Researcher: The target is the nucleoid-associated protein Lsr2 from Actinomycetes: MAQKVQVFLVDDLDGGEAEETVTFGLDGSVYEIDLSAGNAAKLREALTPFVEAARKAPAKASRGTGRRGSSRNAPSRERSAEIRAWAKAAGKPVNERGRIPAAIVAEYEAVKG

The starting antibody Fv, with its heavy (HC) and light (LC) chains each numbered sequentially, is: VH: EVKLLESGPGLVAPSESLSITCTISGFSITKLAVSWIRQPPGKGLEWLGVIFIRGVTVFNSLFKSRLSITRDNSKSQVFLEMDSLQTDDTAMYYCAKIDGDEALDYWGQGTSVTVSS VL: EIVMTQSPKFMSTSIGDRVNITCKATQNLGKFLTWYQQKPGQSPQALIFLASKRHTGVPARFTGSGSGTDFTLTINNVKSEDLADYFCLQHANPEFTFGSGTKLEIK

Computed backbone of the complex, before any changes:
């Protein structure tokens, strides 16, 4: 039997229609919240002065213990997990394991940079 | 279709407390955020605060020390309470549905509150 | 705190005229500004949301424009039923702020 499943995002604050999932962190915890454009803008505006004043935490890139043939240019396991989480939150197709498509990495770097 | 209906005491003596009820029908209260607004006679609109679907509240900072917003999911009701009323708290009081993009998209008809000795 | 300056406070116009009502904010709102119409004896009703989108059932003669700090509600071809108070509302911040209102009268 074929099924068609439609997923609607519901705004976690007011129950209206959400258009995106926003990921944010505080004190080592990572949160996801589904928000309308208006509520997402409120969250981002509220965080902006703190983000602009903050120092950026080091990327979780693996520093290879390699001796020769430098291996530091590849994304770390932790950075790859961040890119997968971002891609999943943005609704982009990404595998649970293996190499992340270069297009998705480029999109992540453009948004993050 | 969501419908909101306010009910309140009509007349309140100075220094007393106000309690207004917003009754919601046509939609689940657990999926609906509610704002309170008032309008003094012949004047503009004043936003008082909001209760979101998980119970978090935000208040207008000018009124924050006097306001409480709560709800009873089993009765489909949201309550506005205001302490220490004075004559300049005389107004029409409204509840409205709130949405991040459409703001206050559905309003009740309002209930009149007069603060007088 | 965001201060909303709405003008004019009072306007008298004729049927068929074009009316502009403005709201100016002290901070950038993006597009998070809503316009309301309040007819005598009634509660406010939403006209325009996200600065320029009409609510269901709102006639096309009502248009909204602007972004950031300067916003305009335009009523083309004013009709007698447009006699009302008009309010803008910023909802870019957690605390909402209304404009002071514009009373529109028909000559």
């Amino acid at each position: 039997m074929a099924q068609k499943v439609q997923v609607f995002l519901v705004d976690d604050l007011d129950g209206g229609e959400a258009e995106e999932t926003v990921t944010f962190g505080l004190d080592g915890s990572v949160y996801e919240i589904d928000l309308s454009a208006g509520n997402a803008a409120k969250l981002r505006e509220a965080l902006t002065p703190f983000v602009e004043a903050a120092r950026k935490a080091p990327a979780k890139a693996s520093r290879g213990t390699g001796r020769r043939g430098s291996s530091r240019n590849a994304p770390s396991r932790e950075r790859s997990a961040e890119i997968r989480a971002w891609a999943k939150a943005a609704g982009k197709p990404v595998n649970e394991r293996g190499r992340i498509p270069a297009a998705i990495v480029a999109e992540y770097e453009a948004v993050k940079g | 279709e969501v419908k909101l209906l306010e009910s309140g005491p009509g007349l309140v003596a100075p220094s007393e407390s106000l309690s207004i009820t917003c009754t919601i029908s046509g939609f689940s209260i657990t999926k609906l955020a509610v704002s309170w607004i008032r309008q003094p006679p012949g004047k503009g609109l004043e936003w008082l605060g909001v209760i979101f679907i998980r119970g978090v509240t935000v208040f207008n900072s000018l009124f924050k020390s006097r306001l409480s917003i709560t709800r009873d999911n089993s009765k489909s009701q949201v309550f506005l309470e205001m302490d220490s009323l004075q004559t300049d708290d005389t107004a029409m009081y409204y509840c409205a549905k709130i949405d991040g993009d459409e703001a206050l998209d559905y309003w009740g008809q309002g209930t009149s509150v007069t603060v007088s000795s | 705190e965001i201060v909303m300056t709405q003008s004019p406070k009072f306007m008298s116009t004729s049927i068929g005229d074009r009316v502009n009502i403005t709201c100016k904010a002290t901070q950038n709102l993006g597009k998070f500004l809503t316009w309301y119409q309040q007819k005598p004896g009634q509660s406010p009703q939403a006209l325009i949301f996200l600065a320029s989108k009409r609510h269901t059932g709102v006639p096309a003669r009502f248009t909204g424009s602007g972004s950031g700090t300067d916003f305009t509600l335009t009523i083309n071809n004013v009709k007698s039923e447009d006699l009302a108070d008009y309010f803008c509302l910023q909802h870019a911040n957690p605390e909402f702020t209304f404009g002071s209102g514009t009373k529109l009268e028909i000559k």

Modeller: Every structure here, and every verdict on binding, is computed rather than measured.

Researcher: The first candidate swaps HC Leu32 to Phe, LC Phe32 to Ile and LC Phe96 to Ile. On the target, HC Leu32 grazes Asp14, LC Phe32 rests on helical Ala37, Gly38 and Ala41, and LC Phe96 grazes Lys42. Would this improve our predicted hit?

Modeller: No, it's a lateral change, so the start remains the running best. LC Ile32 loses target Ala41, while backbone hydrogen bonds form from HC Ala33 to target Asp14 and from LC Ala92 to target Lys42. These shifts may cancel out.

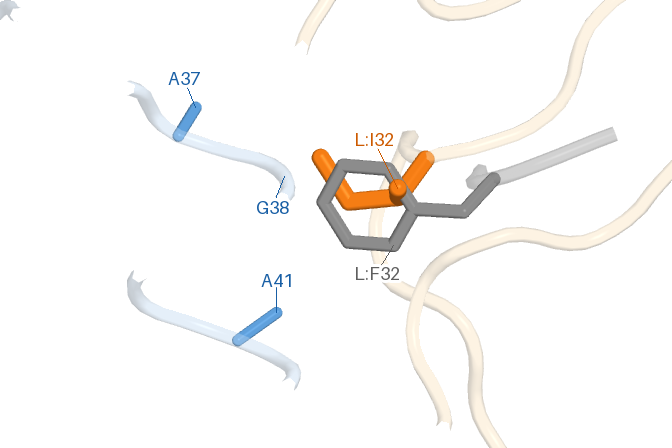
LC Phe32 to Ile beside target Ala37, Gly38 and Ala41, with the old side chain gray, the new orange and the target blue. The close-ups each come from a single predicted structure, whose polar contacts are dashed; the text follows the consensus of the predictions, so the two can differ.

Researcher: Take HC Gly100 to Ile, LC Phe32 to Gly and LC Ala92 to Ser. The glycine's backbone hydrogen-bonds to target Asp14, the ring covers the target helix, and the alanine brushes target Lys42 and Glu45. Might we expect poorer binding?

Modeller: Yes, poorer binding is expected. No reliable pose emerges, though crowding at HC 100 and losing the ring are both plausible causes.

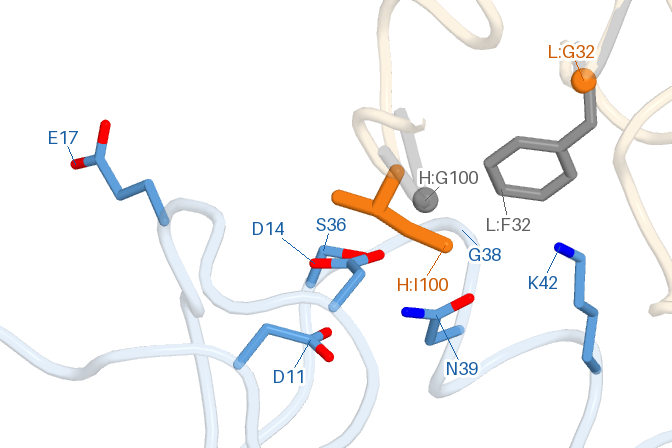
HC Gly100 to Ile and LC Phe32 to Gly, overlaid on the earlier pose near target Asp14 and Gly38.

Researcher: HC Ile53 lies along the target's Asp12 to Gly15 loop, bonding backbone to backbone with Leu13. HC Asp101 hydrogen-bonds to the backbone of target Ala37 and Gly38. Would HC Ile53 to Val with HC Asp101 to His mature affinity?

Modeller: No, predicted affinity erodes, and the pose is uncertain. Valine offers less packing surface, and histidine may suit those backbone groups less well than a carboxylate.

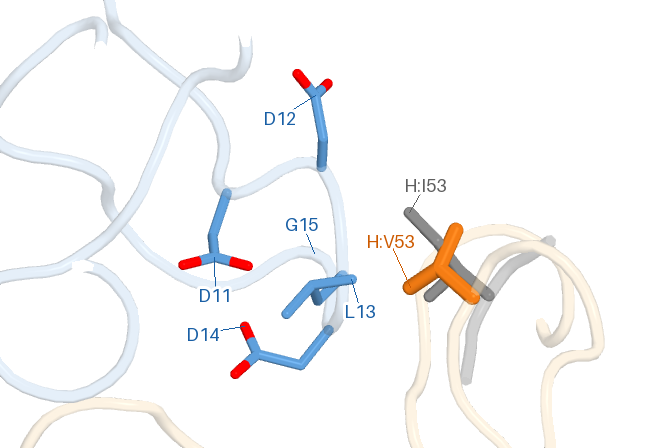
HC Ile53 to Val, overlaid on the earlier pose beside target Asp12, Leu13 and Asp14.

Researcher: HC Arg54 forms a salt bridge with target Asp12, and LC Pro94 skims target Lys42. Is HC Arg54 to Lys with LC Pro94 to Gln predicted to beat the running best?

Modeller: Yes, an improvement, and it becomes the running best. Yet HC Lys54 only brushes target Asp12, and LC Gln94 has no stable contact. HC Phe52 also loses target Asp14, and HC Asp101 its bond to target Ala37. The contacts don't explain the gain.

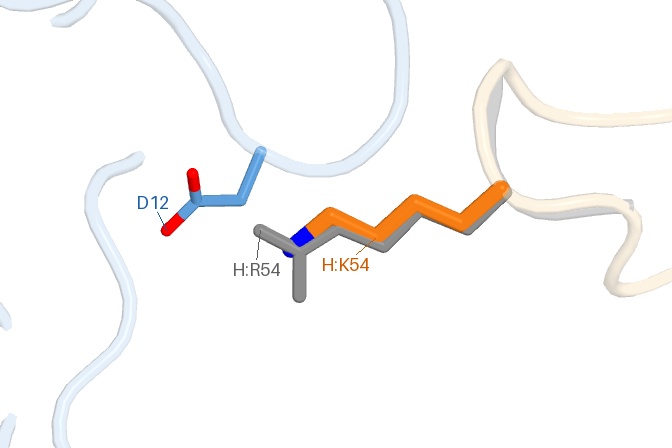
HC Arg54 to Lys beside target Asp12.

Researcher: HC Phe52 sits against target Leu13, while LC Ala92 and LC Asn93 just reach target Lys42. If we introduce HC Phe52 to Tyr, LC Ala92 to Leu and LC Asn93 to Ser, should we expect improvement?

Modeller: Yes, improvement is expected, and all three carry forward. HC Tyr52 stays on target Leu13, and LC Leu92 packs against target Ala41 and Glu45. LC Ser93 and LC His91 make backbone hydrogen bonds to target Lys42, which LC Gln94 now leans on, and LC Gln27 hydrogen-bonds to target Glu45. A fuller grip on the helix probably helps, though no single swap can claim the credit.

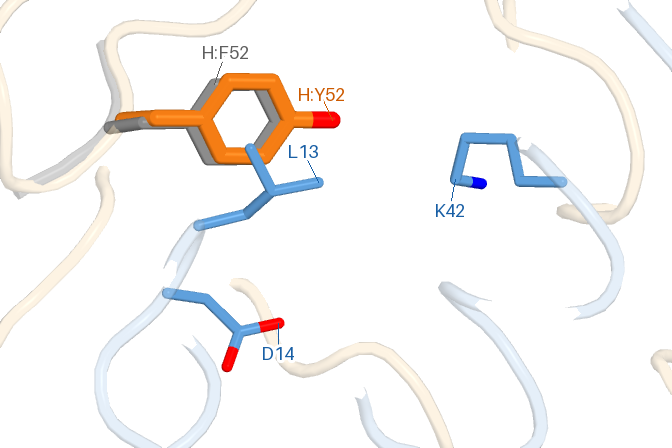
HC Phe52 to Tyr near target Leu13, Asp14 and Lys42.

Researcher: HC Gly100 bonds to target Asp14, and HC Asp101 to target Gly38's backbone. Would HC Gly100 to Asn with HC Asp101 to Ser improve our hit?

Modeller: No, a large predicted setback, with no dependable pose. These neighbours link the target's loop and helix, so changing both may loosen two holds at once.

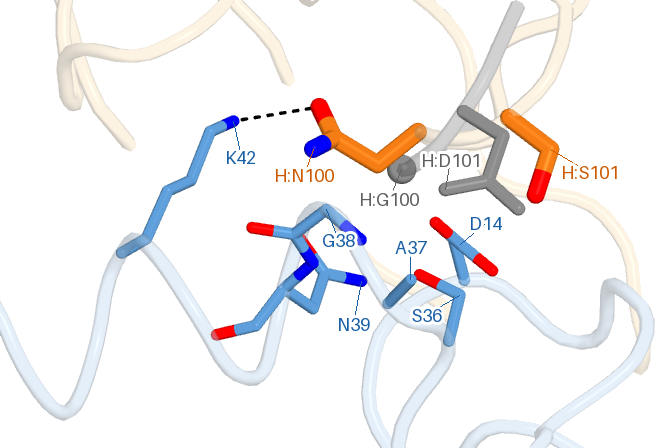
HC Gly100 to Asn and HC Asp101 to Ser near target Asp14, Ala37 and Gly38.

Researcher: Consider HC Lys31 to Gln, HC Tyr52 to Leu and HC Gly100 to Ile. On the target, the lysine grazes Asp14 and Gly15, the tyrosine meets Leu13, and the glycine bonds to Asp14. Might this bind more poorly?

Modeller: Yes, much poorer binding is expected, and the complex can't be placed confidently. All three face the target's acidic loop, so lost positive charge, a missing ring or added bulk could each contribute.

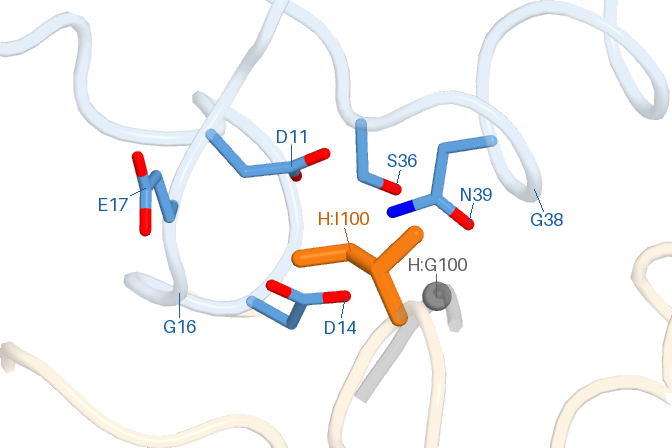
HC Gly100 to Ile, overlaid on the earlier pose near target Asp14, Ser36 and Asn39.

Researcher: HC Asp99 sits near target Asp14, a like charge, and HC Gly100 bonds to that same residue. Would HC Asp99 to His with HC Gly100 to Thr mature affinity?

Modeller: No, predicted affinity erodes sharply. HC Thr100 does hydrogen-bond to target Asp14, but HC His99 finds no lasting partner, and LC Gln27 and LC Gln94 lose the helix. A side chain at HC 100 may displace the binder even while making its own bond.

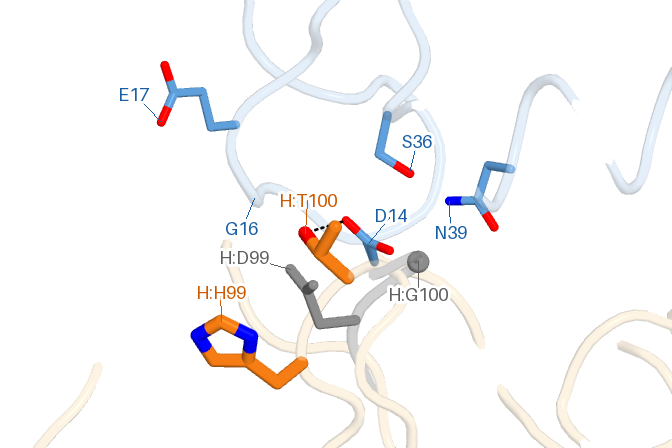
HC Gly100 to Thr and HC Asp99 to His near target Asp14, Ser36 and Asn39.

Researcher: LC Phe32 covers target Ala37, Gly38 and Ala41, and LC Leu92 meets target Ala41 and Glu45. Is LC Phe32 to Trp with LC Leu92 to Phe a predicted improvement?

Modeller: No, a step backward. LC Trp32 keeps the same partners, but LC Phe92 loses target Ala41, and LC Gln27, Ser93 and Gln94 lose their helix contacts. Although HC Tyr52 gains target Asp14, two larger rings may prevent a close fit.

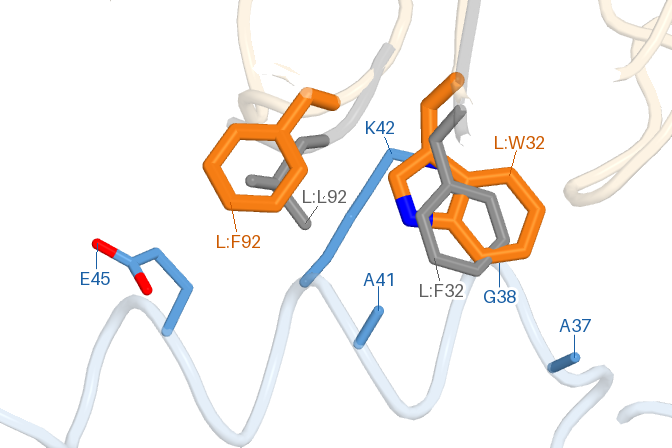
LC Phe32 to Trp and LC Leu92 to Phe against target Ala37, Gly38, Ala41 and Glu45.

Researcher: If we pair HC Gly100 to Thr with LC Phe32 to Trp, altering the residues on target Asp14 and the helix face, should the binder improve?

Modeller: No, expect a steep decline, with no trustworthy pose. LC Trp32 cost less when HC Gly100 was intact, which points toward the threonine without proving it.

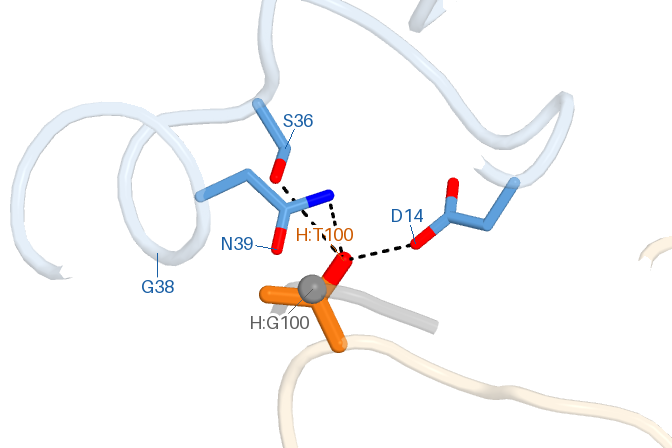
HC Gly100 to Thr near target Asp14, Ser36, Gly38 and Asn39.

Researcher: HC Tyr52 touches target Leu13, and HC Ile53 lines the surrounding loop. Would HC Tyr52 to Ser with HC Ile53 to Phe improve our hit?

Modeller: No, a major predicted setback, and the placement is unclear. Serine offers little surface to a leucine, and a rigid ring at HC 53 may fit the loop badly.

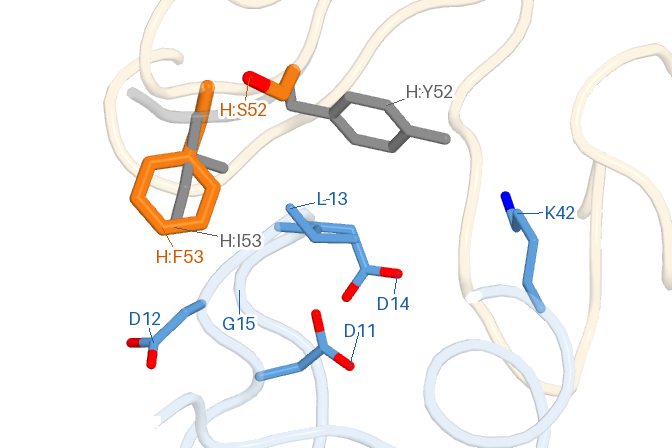
HC Ile53 to Phe and HC Tyr52 to Ser near target Asp12, Leu13 and Asp14.

Researcher: HC Leu32 grazes target Asp14, while HC Ile53 spans target Asp12 through Gly15. Might HC Leu32 to Met with HC Ile53 to Glu bind more poorly?

Modeller: Yes, poorer binding is expected. HC Met32 makes the same light contact. HC Glu53 keeps its backbone bond and packing with target Leu13 but loses the rest of the loop, probably because a carboxylate is unwelcome among aspartates.

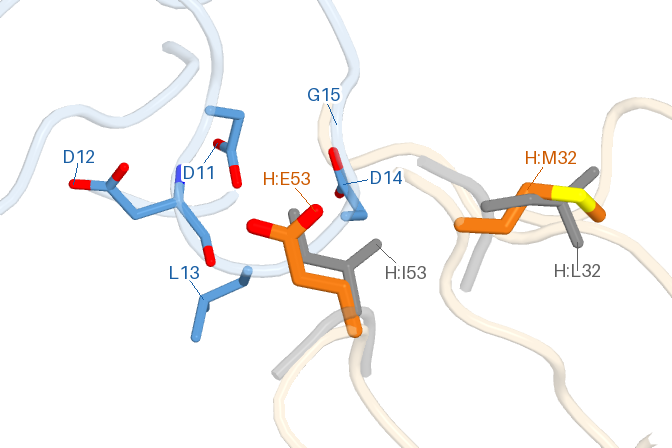
HC Ile53 to Glu and HC Leu32 to Met near target Asp12, Leu13 and Asp14.

Researcher: HC Asp99 faces target Asp14, and LC Gln94 leans on target Lys42. Would HC Asp99 to Thr with LC Gln94 to Leu mature affinity?

Modeller: No, predicted affinity stays flat, so neither is kept. HC Thr99 packs against target Asp14 without repulsion, and LC Leu94 and LC Phe96 both rest on target Lys42. LC Ser93 loses its hydrogen bond, perhaps offsetting any benefit.

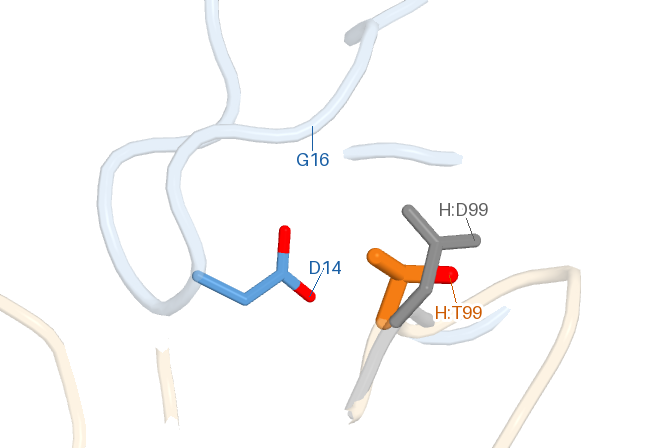
HC Asp99 to Thr beside target Asp14 and Gly16.

Researcher: HC Tyr52 rests on target Leu13, and LC Ser93's backbone bonds to target Lys42. Is HC Tyr52 to Thr with LC Ser93 to Glu a predicted improvement?

Modeller: No, a long step backward. HC Thr52 still meets target Leu13, but LC Glu93 hardly reaches target Lys42, and LC Gln27 and LC His91 lose their hydrogen bonds. The glutamate seems poorly placed to pair with the lysine, and the missing ring may also matter.

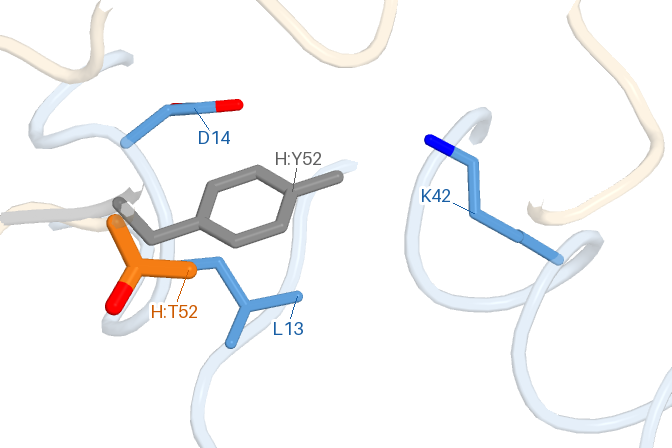
HC Tyr52 to Thr near target Leu13, Asp14 and Lys42.

Researcher: If we introduce HC Tyr52 to Gly and HC Ile53 to Phe, the pair holding target Leu13 and its loop, should we expect improvement?

Modeller: No, expect a large decline, without a credible pose. As in the serine version, moving the ring from HC 52 to HC 53 apparently cannot replace the previous packing.

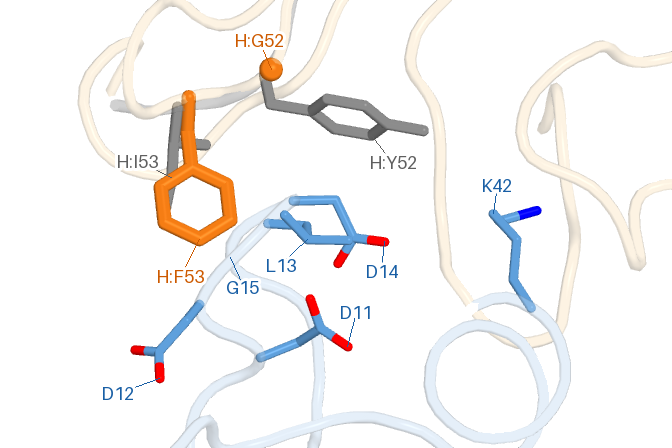
HC Ile53 to Phe and HC Tyr52 to Gly, overlaid on the earlier pose near target Leu13 and Asp14.

Researcher: HC Ile98 brushes target Asp14, and LC Phe96 brushes target Lys42. Would HC Ile98 to Ala with LC Phe96 to Glu improve our hit?

Modeller: Yes, a predicted improvement, and the new running best. LC Glu96 forms a salt bridge with target Lys42, although LC Ser93 and LC Gln94 let go of it. HC Ala98 still only grazes target Asp14. The charge pair is the likelier cause, but the swaps come together.

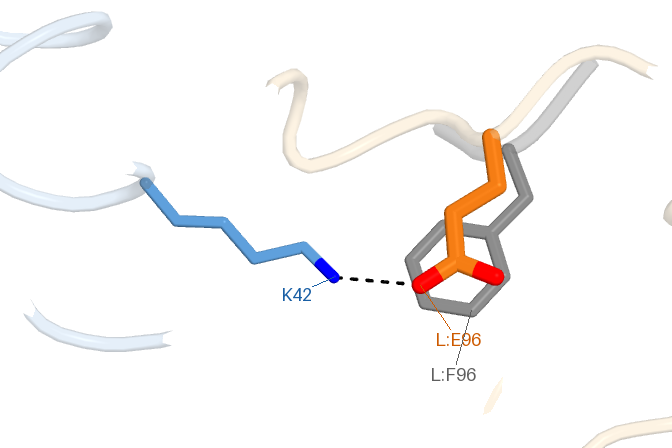
LC Phe96 to Glu beside target Lys42.

Researcher: HC Ser28 has no consistent target contact, and HC Asp99 remains near target Asp14. Might HC Ser28 to Pro with HC Asp99 to His bind more poorly?

Modeller: No, predicted binding is similar, and the running best stands. HC Pro28 finds no partner, and HC His99 skims target Asp14, Gly16 and Glu17. Histidine seems tolerated here, which suggests HC Thr100 drove their earlier joint decline.

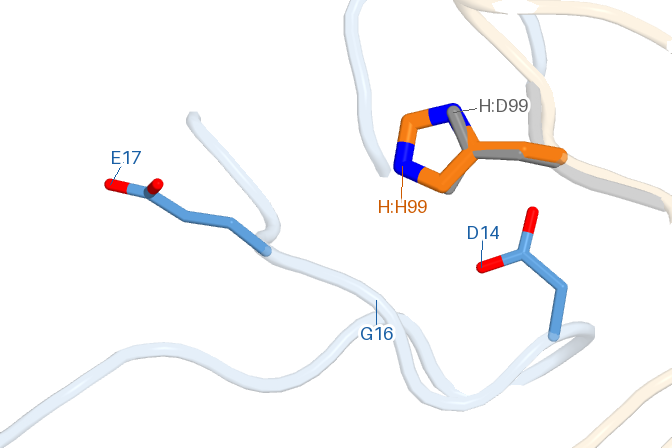
HC Asp99 to His near target Asp14, Gly16 and Glu17.

Researcher: Which design is best overall?

Modeller: The one carrying HC Tyr52, Lys54 and Ala98 with LC Leu92, Ser93, Gln94 and Glu96. It is predicted to bind far better than the start, with moderate confidence in its interface: VH: EVKLLESGPGLVAPSESLSITCTISGFSITKLAVSWIRQPPGKGLEWLGVIYIKGVTVFNSLFKSRLSITRDNSKSQVFLEMDSLQTDDTAMYYCAKADGDEALDYWGQGTSVTVSS VL: EIVMTQSPKFMSTSIGDRVNITCKATQNLGKFLTWYQQKPGQSPQALIFLASKRHTGVPARFTGSGSGTDFTLTINNVKSEDLADYFCLQHLSQEETFGSGTKLEIK

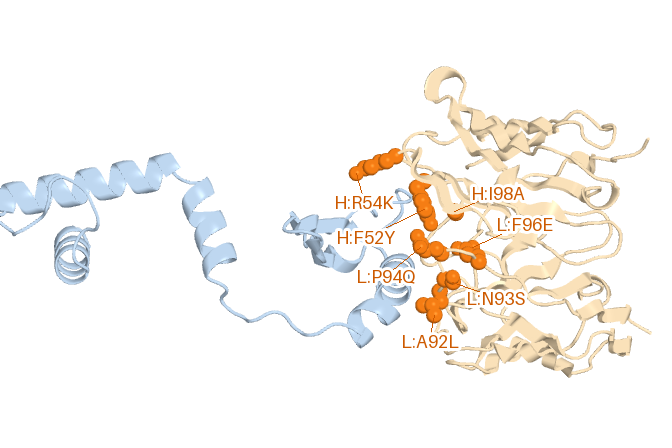
The final complex, with the target pale blue, the binder pale orange and the changed side chains as orange spheres.

Researcher: What does this target want from a binder?

Modeller: The predictions favor holding its acidic loop and its helix together, though grouped swaps make each preference an inference. For the loop, they favor an aromatic at HC 52 against target Leu13, isoleucine at HC 53, and glycine at HC 100, whose backbone bonds to target Asp14 while HC Ala33 packs alongside.

For the helix, they favor HC Asp101 on target Gly38's backbone, LC Phe32 and LC Leu92 around target Ala41, LC Gln27 bonding to target Glu45, and an acid at LC 96 for target Lys42.

They disfavor side chains at HC 100, losing the ring at HC 52, an acid or ring at HC 53, and enlarging LC 32 and LC 92 together. Removing the like charge at HC 99 brings no evident gain, and the salt bridge from HC 54 appears dispensable.